Student: The target is an IPT/TIG domain-containing protein: MATPCIKAISPSEGWTTGGATVIIIGDNFFDGLQVIFGTMLVWSELITPHAIRVQTPPRHIPGVVEVTLSYKSKQFCKGTPGRFIYTVKVQAQLF

The starting antibody Fv, numbered sequentially along each chain, is: VH: EVQLVQSGAEVKKPGSSVKVSCKASGYTYILYLIHWVRQAPGQSLEWIGYIIRVNGDADYNQKFKNRATLTVDNPTNTAYMELSSLRSEDTAFYYCVNLGEDFSYWGQGTLVTVSS VL: DIQLTQSPSTLSASVGDRVTITCRASESLEVYGTQELTWFQQKPGKAPKLLMYAASYLDSGVPSRFSGSGSGTEFTLTISSLQPDDFATYYCQQLRGLRASFGQGTKVEVK

Folding the sequences together gives this model.
């Protein structure tokens, strides 16, 4: 029985406002697998056993969060979690 | 805006069961997961478990795993917490809550009183 | 599961006092520089209210007399000058792996 694992996240950064589409790339994905950004469960859509599409949740502060997988209380990818970098969008002053 | 509205107070006898409802309203992706927390009068907050609304997957505090059952009814956006084999120590306010790193949305609480 | 221990359990204070509440975690709450600790305020008969998140960030509308600090396993909540509205019970909370735990609470009451 192969364990779900993350190989890549693309893009691996986005705005603190959230709502960006991100693809979780990996192996052994299945329907109902939960994606967690930091401590937040996010909506996700299984595309293939190798790809999950998510929308990033908003976060009030910038910084790095772990991206992990879970199913029925089992945590996956504990040794090699994904990373996502939240940045603050600086609104440029137009001249 | 997010609202969590719970069913009314309950008075139960020892050995019976109670089922508390929590109706969610307001569109947002943060409503995908509902936690349940209880608080006996004058006591600390105690986490019971969570349920994922979209697929019904639940996880429990080990203390409650044999007596608590969390379920959802997606057509009505309603989550349920059932606690069986009630005893006087289960007298508490029961809350449904949506918890995150930088937000919380609490139901109004449901007082469950267990007395003979 | 991560245990949170608060001290003191009860604190008697007067309006104007500086109040400090401590929360200790059984394992580090730091993840990539973020301290994953939340503070709640609760008044009798009401649900808890979010006060601070990420150990040191105030929730919207929370007065600036509240501040938080700490890292790893040791955290503090400070009220710089206690106001009548601040007599309440305070809880720390963590949510790693979607599994919540709460400190036992600190009741701040009138001296």
């Amino acid at each position: 029985m192969a364990t779900p694992c993350i190989k890549a996240i693309s893009p691996s950064e986005g705005w603190t406002t959230g709502g960006a589409t991100v693809i979780i790339i990996g192996d052994n994905f299945f329907d109902g697998l939960q994606v967690i950004f930091g401590t937040m469960l996010v909506w996700s859509e299984l595309i293939t056993p190798h790809a999950i599409r998510v929308q990033t949740p908003p976060r009030h502060i910038p910084g790095v969060v772990e991206v992990t997988l879970s199913y029925k209380s089992k945590q996956f990818c504990k040794g090699t979690p994904g990373r996502f970098i939240y940045t603050v969008k600086v609104q440029a002053q137009l001249f | 805006e997010v609202q969590l509205v719970q069913s009314g107070a309950e008075v139960k006898k020892p050995g019976s069961s109670v089922k508390v409802s929590c109706k969610a309203s307001g569109y947002t992706y943060i409503l995908y997961l509902i936690h349940w927390v209880r608080q006996a009068p004058g006591q600390s907050l105690e986490w019971i478990g969570y349920i994922i609304r979209v697929n019904g997957d639940a996880d429990y505090n080990q203390k409650f795993k044999n007596r608590a059952t969390l379920t959802v009814d997606n057509p009505t956006n309603t989550a349920y917490m059932e606690l069986s084999s009630l005893r006087s120590e289960d007298t508490a306010f029961y809350y449904c809550v949506n918890l995150g790193e930088d937000f919380s949305y609490w139901g109004q609480g449901t007082l469950v009183t267990v007395s003979s | 599961d991560i245990q949170l221990t608060q001290s003191p359990s009860t604190l008697s204070a007067s309006v104007g006092d500086r109040v400090t509440i401590t929360c200790r975690a059984s394992e580090s709450l730091e993840v990539y520089g973020t301290q994953e600790l939340t503070w709640f305020q609760q008044k009798p008969g009401k649900a808890p209210k979010l006060l601070m998140y990420a150990a040191s960030y105030l929730d919207s509308g929370v007065p600036s007399r509240f501040s938080g600090s700490g890292s790893g396993t040791e955290f503090t909540l400070t009220i710089s000058s206690l106001q009548p509205d601040d007599f309440a019970t305070y809880y720390c909370q963590q949510l790693r792996g979607l599994r919540a735990s709460f400190g036992q609470g600190t009741k701040v009451e009138v001296k």

Tutor: Every structure here, and every gain or loss, is a computational estimate rather than a measurement.

Student: Could heavy-chain D102A weaken the interaction with the target?

Tutor: Yes, it likely does. In CDR-H3, D102 hydrogen-bonds to the backbone and side chain of the target's H60. Alanine still touches H60 but can make neither bond, and light-chain T34 also loses its bond to the target's R59. Those losses probably explain the drop, and D102 stays.

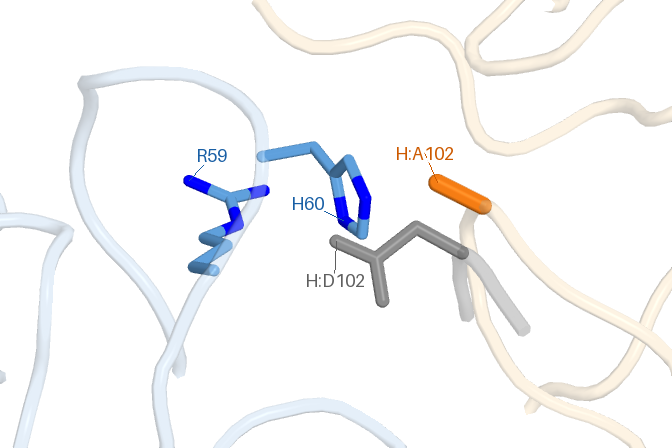
Heavy-chain D102A beside the target's R59 and H60, with the old side chain gray, the new one orange and target residues blue. Only one of the repeated predictions is pictured each time, with dashes for its possible hydrogen bonds; the text goes by what most predictions agree on, which may be fewer bonds.

Student: How does light-chain V31A alter the way the binder recognises the target?

Tutor: Recognition is predicted to improve. This CDR-L1 position rests against the target's E66 with either side chain, while light-chain E36 gains contact with the target's T39. The smaller alanine may let the loop settle closer. This becomes the best design so far.

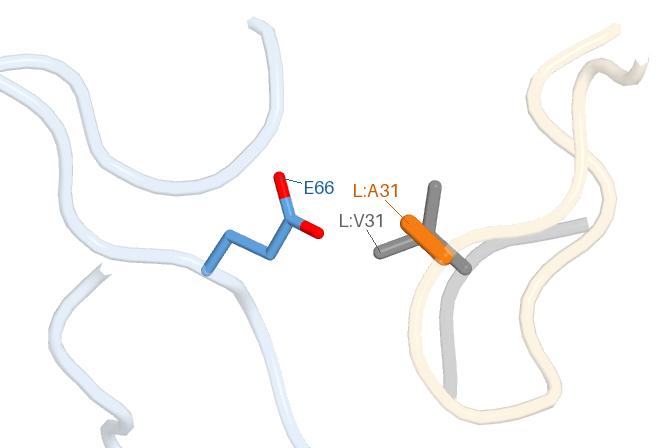
Light-chain V31A beside the target's E66.

Student: Are heavy-chain D59N and G100D with light-chain L95T worth making?

Tutor: Probably not; binding is predicted to fall sharply. Heavy-chain D59 hydrogen-bonds to the target's S73, G100 grazes its M40, and light-chain L95 lies against its T39. The variant has no reliable placement on the target, so I cannot describe new contacts or single out a culprit. All three are dropped.

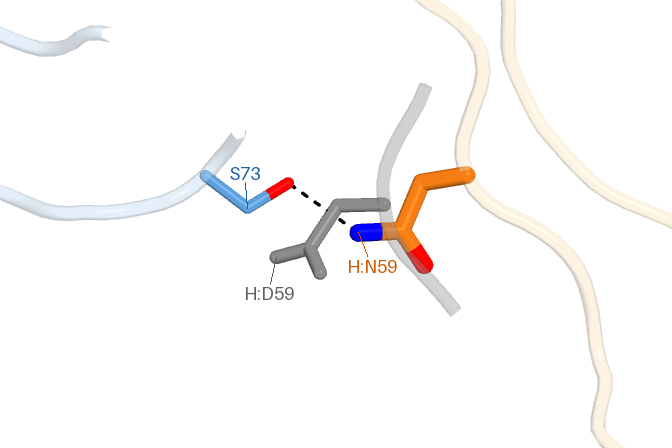
Heavy-chain D59N beside the target's S73.

Student: How does light-chain E36R affect the thermodynamic favourability of binding?

Tutor: It is predicted to go down steeply. E36 sits against the target's T39, and with arginine the binding arrangement becomes uncertain. A longer, oppositely charged side chain may not suit that spot, so glutamate remains.

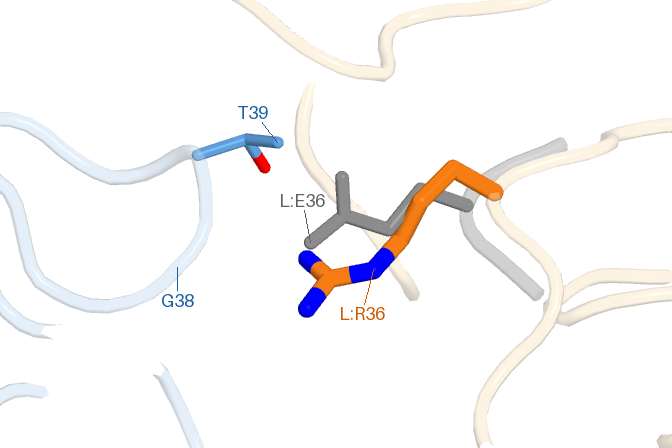
Light-chain E36R near the target's G38 and T39.

Student: Are heavy-chain Y32H and E101Q with light-chain Y57Q harmful or helpful to the complex?

Tutor: Very harmful, by prediction. Heavy-chain Y32 covers the target's L41, V42 and W43, E101 forms a salt bridge with its R59, and light-chain Y57 leans on its I61. No dependable complex emerges afterwards. Losing a charge pair and shrinking two aromatic side chains could each matter, and none of the mutations is kept.

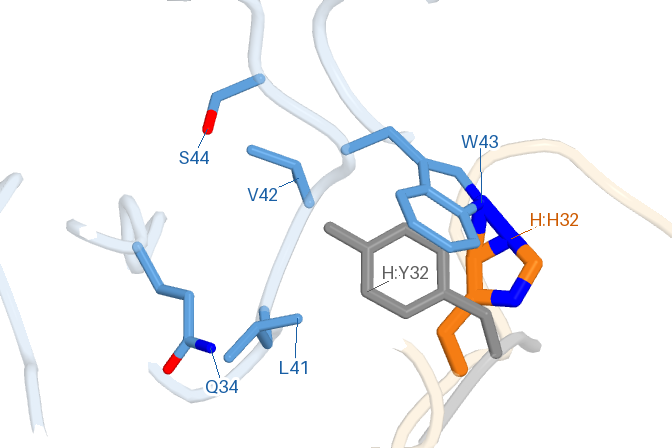
Heavy-chain Y32H with the target's Q34 and L41 to S44.

Student: Could light-chain E36D weaken the interaction?

Tutor: Yes, that is the prediction. Aspartate keeps the charge and still touches the target's T39, but light-chain L95 loses its contact there. Added contacts with the target's R59 and I61 apparently do not compensate. Alongside the arginine result, this suggests that length matters here, and E36 is retained.

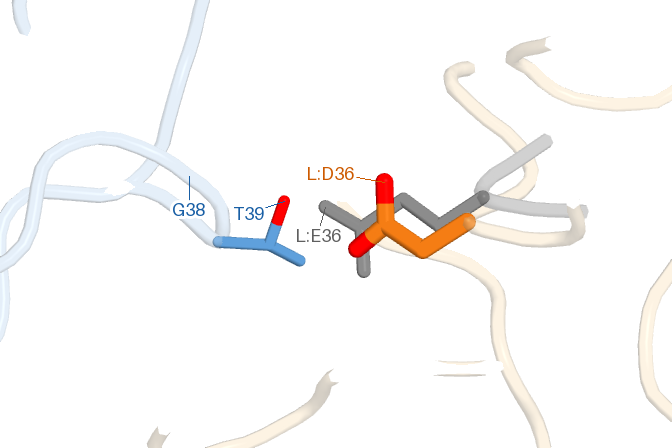
Light-chain E36D near the target's G38 and T39.

Student: How does heavy-chain E101Y alter recognition?

Tutor: Predicted recognition worsens greatly. E101 lies against the target's M40 and pairs with its R59, whereas the tyrosine variant finds no convincing position. A bulky neutral ring cannot form that salt bridge, and the earlier glutamine variant also lacked the charge. An acid seems important, so E101 stays.

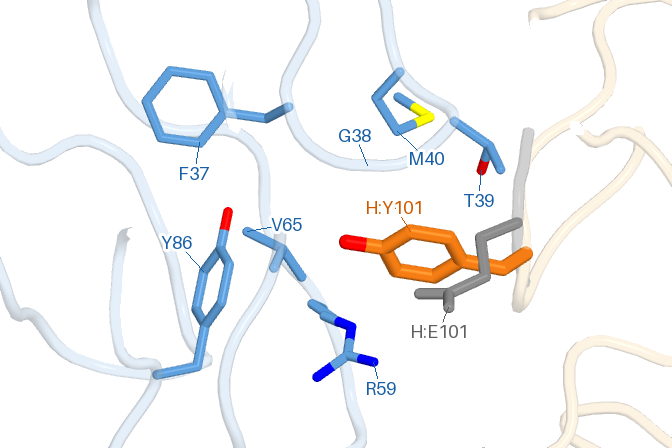
Heavy-chain E101Y among target residues including T39, M40 and R59.

Student: I'm thinking about light-chain L95S. Is it worth it?

Tutor: Probably not; a large fall in binding is expected. In CDR-L3, leucine presses against the target's T39, and with serine the complex cannot be placed with confidence. Serine, like the threonine tried earlier, is smaller and more polar, so I infer that this position needs nonpolar bulk. Leucine is kept.

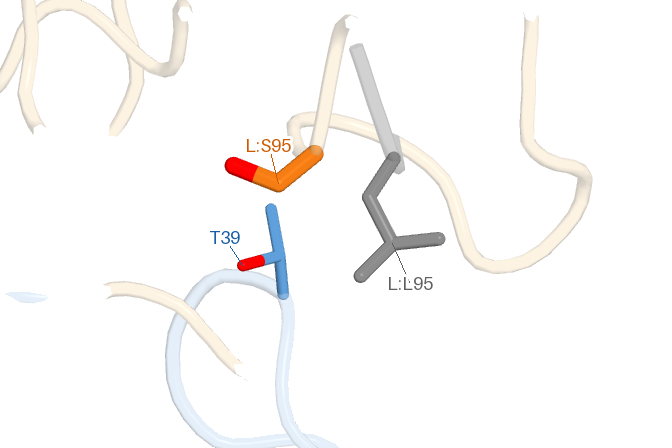
Light-chain L95S beside the target's T39, with the variant laid onto the earlier design's pose.

Student: What do heavy-chain Y29V and G100S do to the favourability of binding?

Tutor: It drops a long way in the model. Y29 hydrogen-bonds to the backbone of the target's T56, while valine only grazes its L41. Serine at 100 brushes the target's T39 and M40. CDR-H2 gains hydrogen bonds to the target's K72 and S73, but the light chain loses contacts with its E66, T39 and L41. Either mutation could be responsible, and both are discarded.

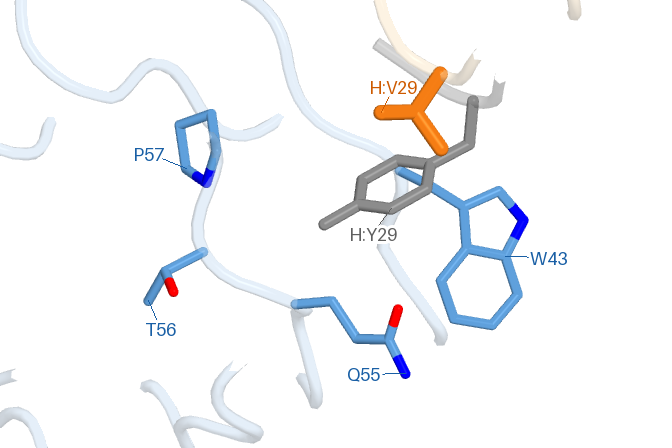
Heavy-chain Y29V near the target's W43, Q55, T56 and P57.

Student: Are heavy-chain Y50S and light-chain Y53D harmful or helpful?

Tutor: The pair is predicted to be very harmful. Heavy-chain Y50 only skims the target's S73, and serine makes no lasting contact. At light-chain framework position 53, aspartate adds a hydrogen bond to the target's H60, which tyrosine simply rested on. But the binder shifts, losing heavy-chain E101's salt bridge and D102's bond to the H60 backbone. New bonds, including those from light-chain Y32, seem a poor exchange, so both tyrosines stay.

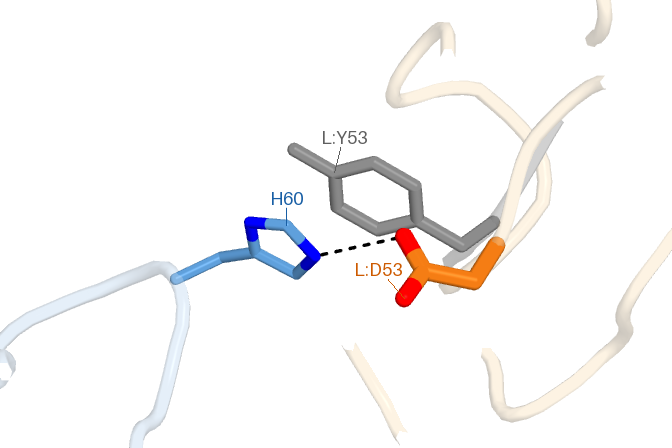
Light-chain Y53D beside the target's H60, with the old binder laid onto the new pose.

Student: Could heavy-chain L31F and Y32L weaken the interaction?

Tutor: Unlikely; they are predicted to strengthen it. Position 31 has no steady target contact before or after, and leucine at 32 covers the target's L41, V42 and W43 just as tyrosine does. Leucine suits such a hydrophobic patch, but the contacts do not explain the gain or show which mutation supplies it. Both enter the best design so far.

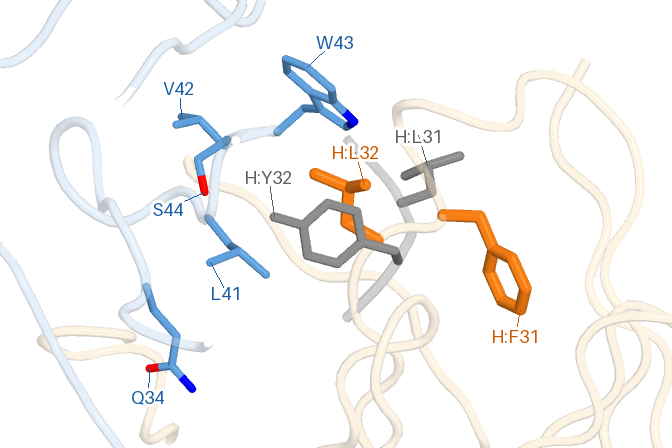
Heavy-chain Y32L and L31F with the target's Q34 and L41 to S44.

Student: How do heavy-chain I30R and V54K with light-chain E30D alter recognition?

Tutor: Recognition improves in the prediction. None of the old residues touches the target consistently. Now heavy-chain R30 brushes the target's P58 and H60, and K54 hydrogen-bonds to the backbone of its S44, while light-chain D30 stays out of contact. Heavy-chain D59 also reaches the target's K72. Long polar side chains may extend the interface, though the credit belongs to the set. All three join the best design so far.

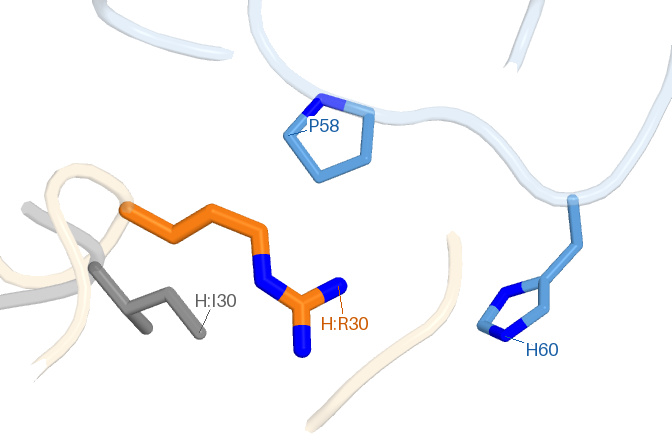
Heavy-chain I30R near the target's P58 and H60.

Student: Is light-chain R96S worth making?

Tutor: Probably not; binding is predicted to fall. Arginine only grazes the target's T39 and Q75, and serine holds no contact. Further away, heavy-chain Y50 loses a hydrogen bond to the target's Q34, and heavy-chain L32 loses contact with its W43. R96 may support the interface indirectly, and it stays.

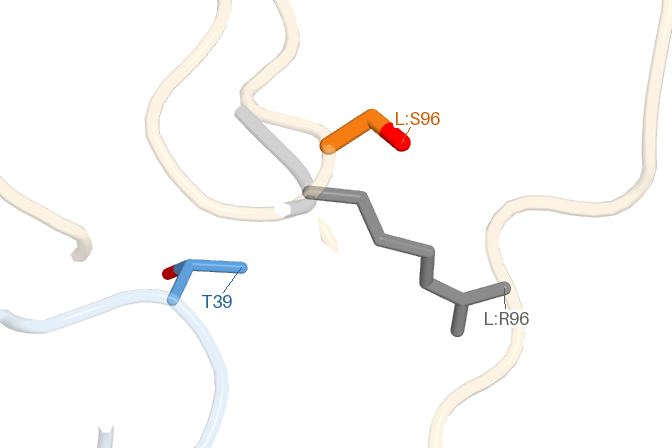
Light-chain R96S near the target's T39.

Student: How do light-chain D30E, A31V and E36S affect the favourability of binding?

Tutor: The computed favourability falls sharply. Position 30 remains out of contact, valine at 31 meets the target's T39 instead of its E66, and serine at 36 scarcely reaches T39. The binder moves, and the heavy chain loses contacts with the target's P58, Q34 and K72. This fits the earlier preferences for A31 and E36 without separating them, and the set is rejected.

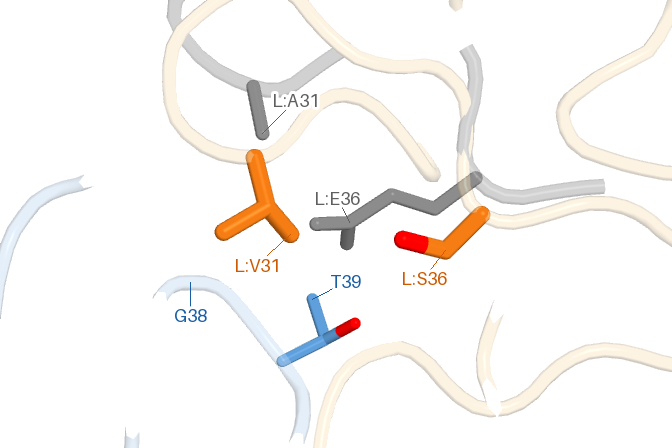
Light-chain A31V and E36S near the target's G38 and T39, with the old binder laid onto the new pose.

Student: Are heavy-chain L32Y and D102S harmful or helpful?

Tutor: Harmful, according to the prediction. Tyrosine keeps leucine's contacts with the target's L41 and W43 but misses V42. Serine still hydrogen-bonds to the target's H60 but, like alanine, loses the bond to its backbone. Either loss could contribute, and neither mutation is carried forward.

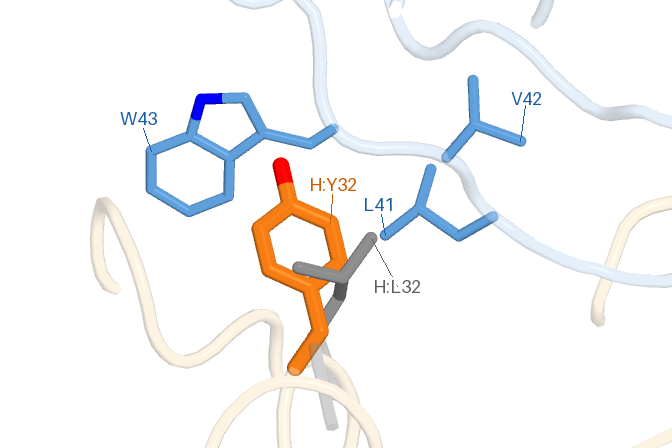
Heavy-chain L32Y beside the target's L41, V42 and W43.

Student: Which design is best overall?

Tutor: The one with heavy-chain I30R, L31F, Y32L and V54K plus light-chain E30D and V31A. It has a confidently modelled interface and is predicted to bind far better than the start: VH: EVQLVQSGAEVKKPGSSVKVSCKASGYTYRFLLIHWVRQAPGQSLEWIGYIIRKNGDADYNQKFKNRATLTVDNPTNTAYMELSSLRSEDTAFYYCVNLGEDFSYWGQGTLVTVSS VL: DIQLTQSPSTLSASVGDRVTITCRASESLDAYGTQELTWFQQKPGKAPKLLMYAASYLDSGVPSRFSGSGSGTEFTLTISSLQPDDFATYYCQQLRGLRASFGQGTKVEVK

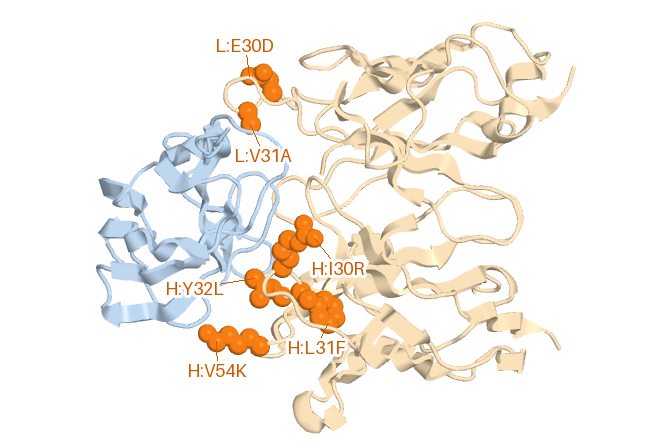
The final complex, with the target pale blue, the binder pale orange and side chains that differ from the start as orange spheres.

Student: So what does this target want from a binder?

Tutor: The predictions favour acids at heavy-chain 101 and 102, facing the target's R59 and H60. They favour hydrophobic cover for its L41 to W43, supplied by heavy-chain L32 and L33 and light-chain L98. Around its T39 they prefer light-chain L95 and a full-length glutamate at 36, and beside its E66, a small light-chain residue at 31.

The best design also keeps tyrosines at heavy-chain 29 and 50 and light-chain 32, 53 and 57, and reaches the target's S44 with heavy-chain K54, though none is tested alone. The predictions argue against removing the CDR-H3 acids, shrinking the side chains around T39, putting arginine at light-chain 36, or treating a lightly touching residue like light-chain R96 as dispensable.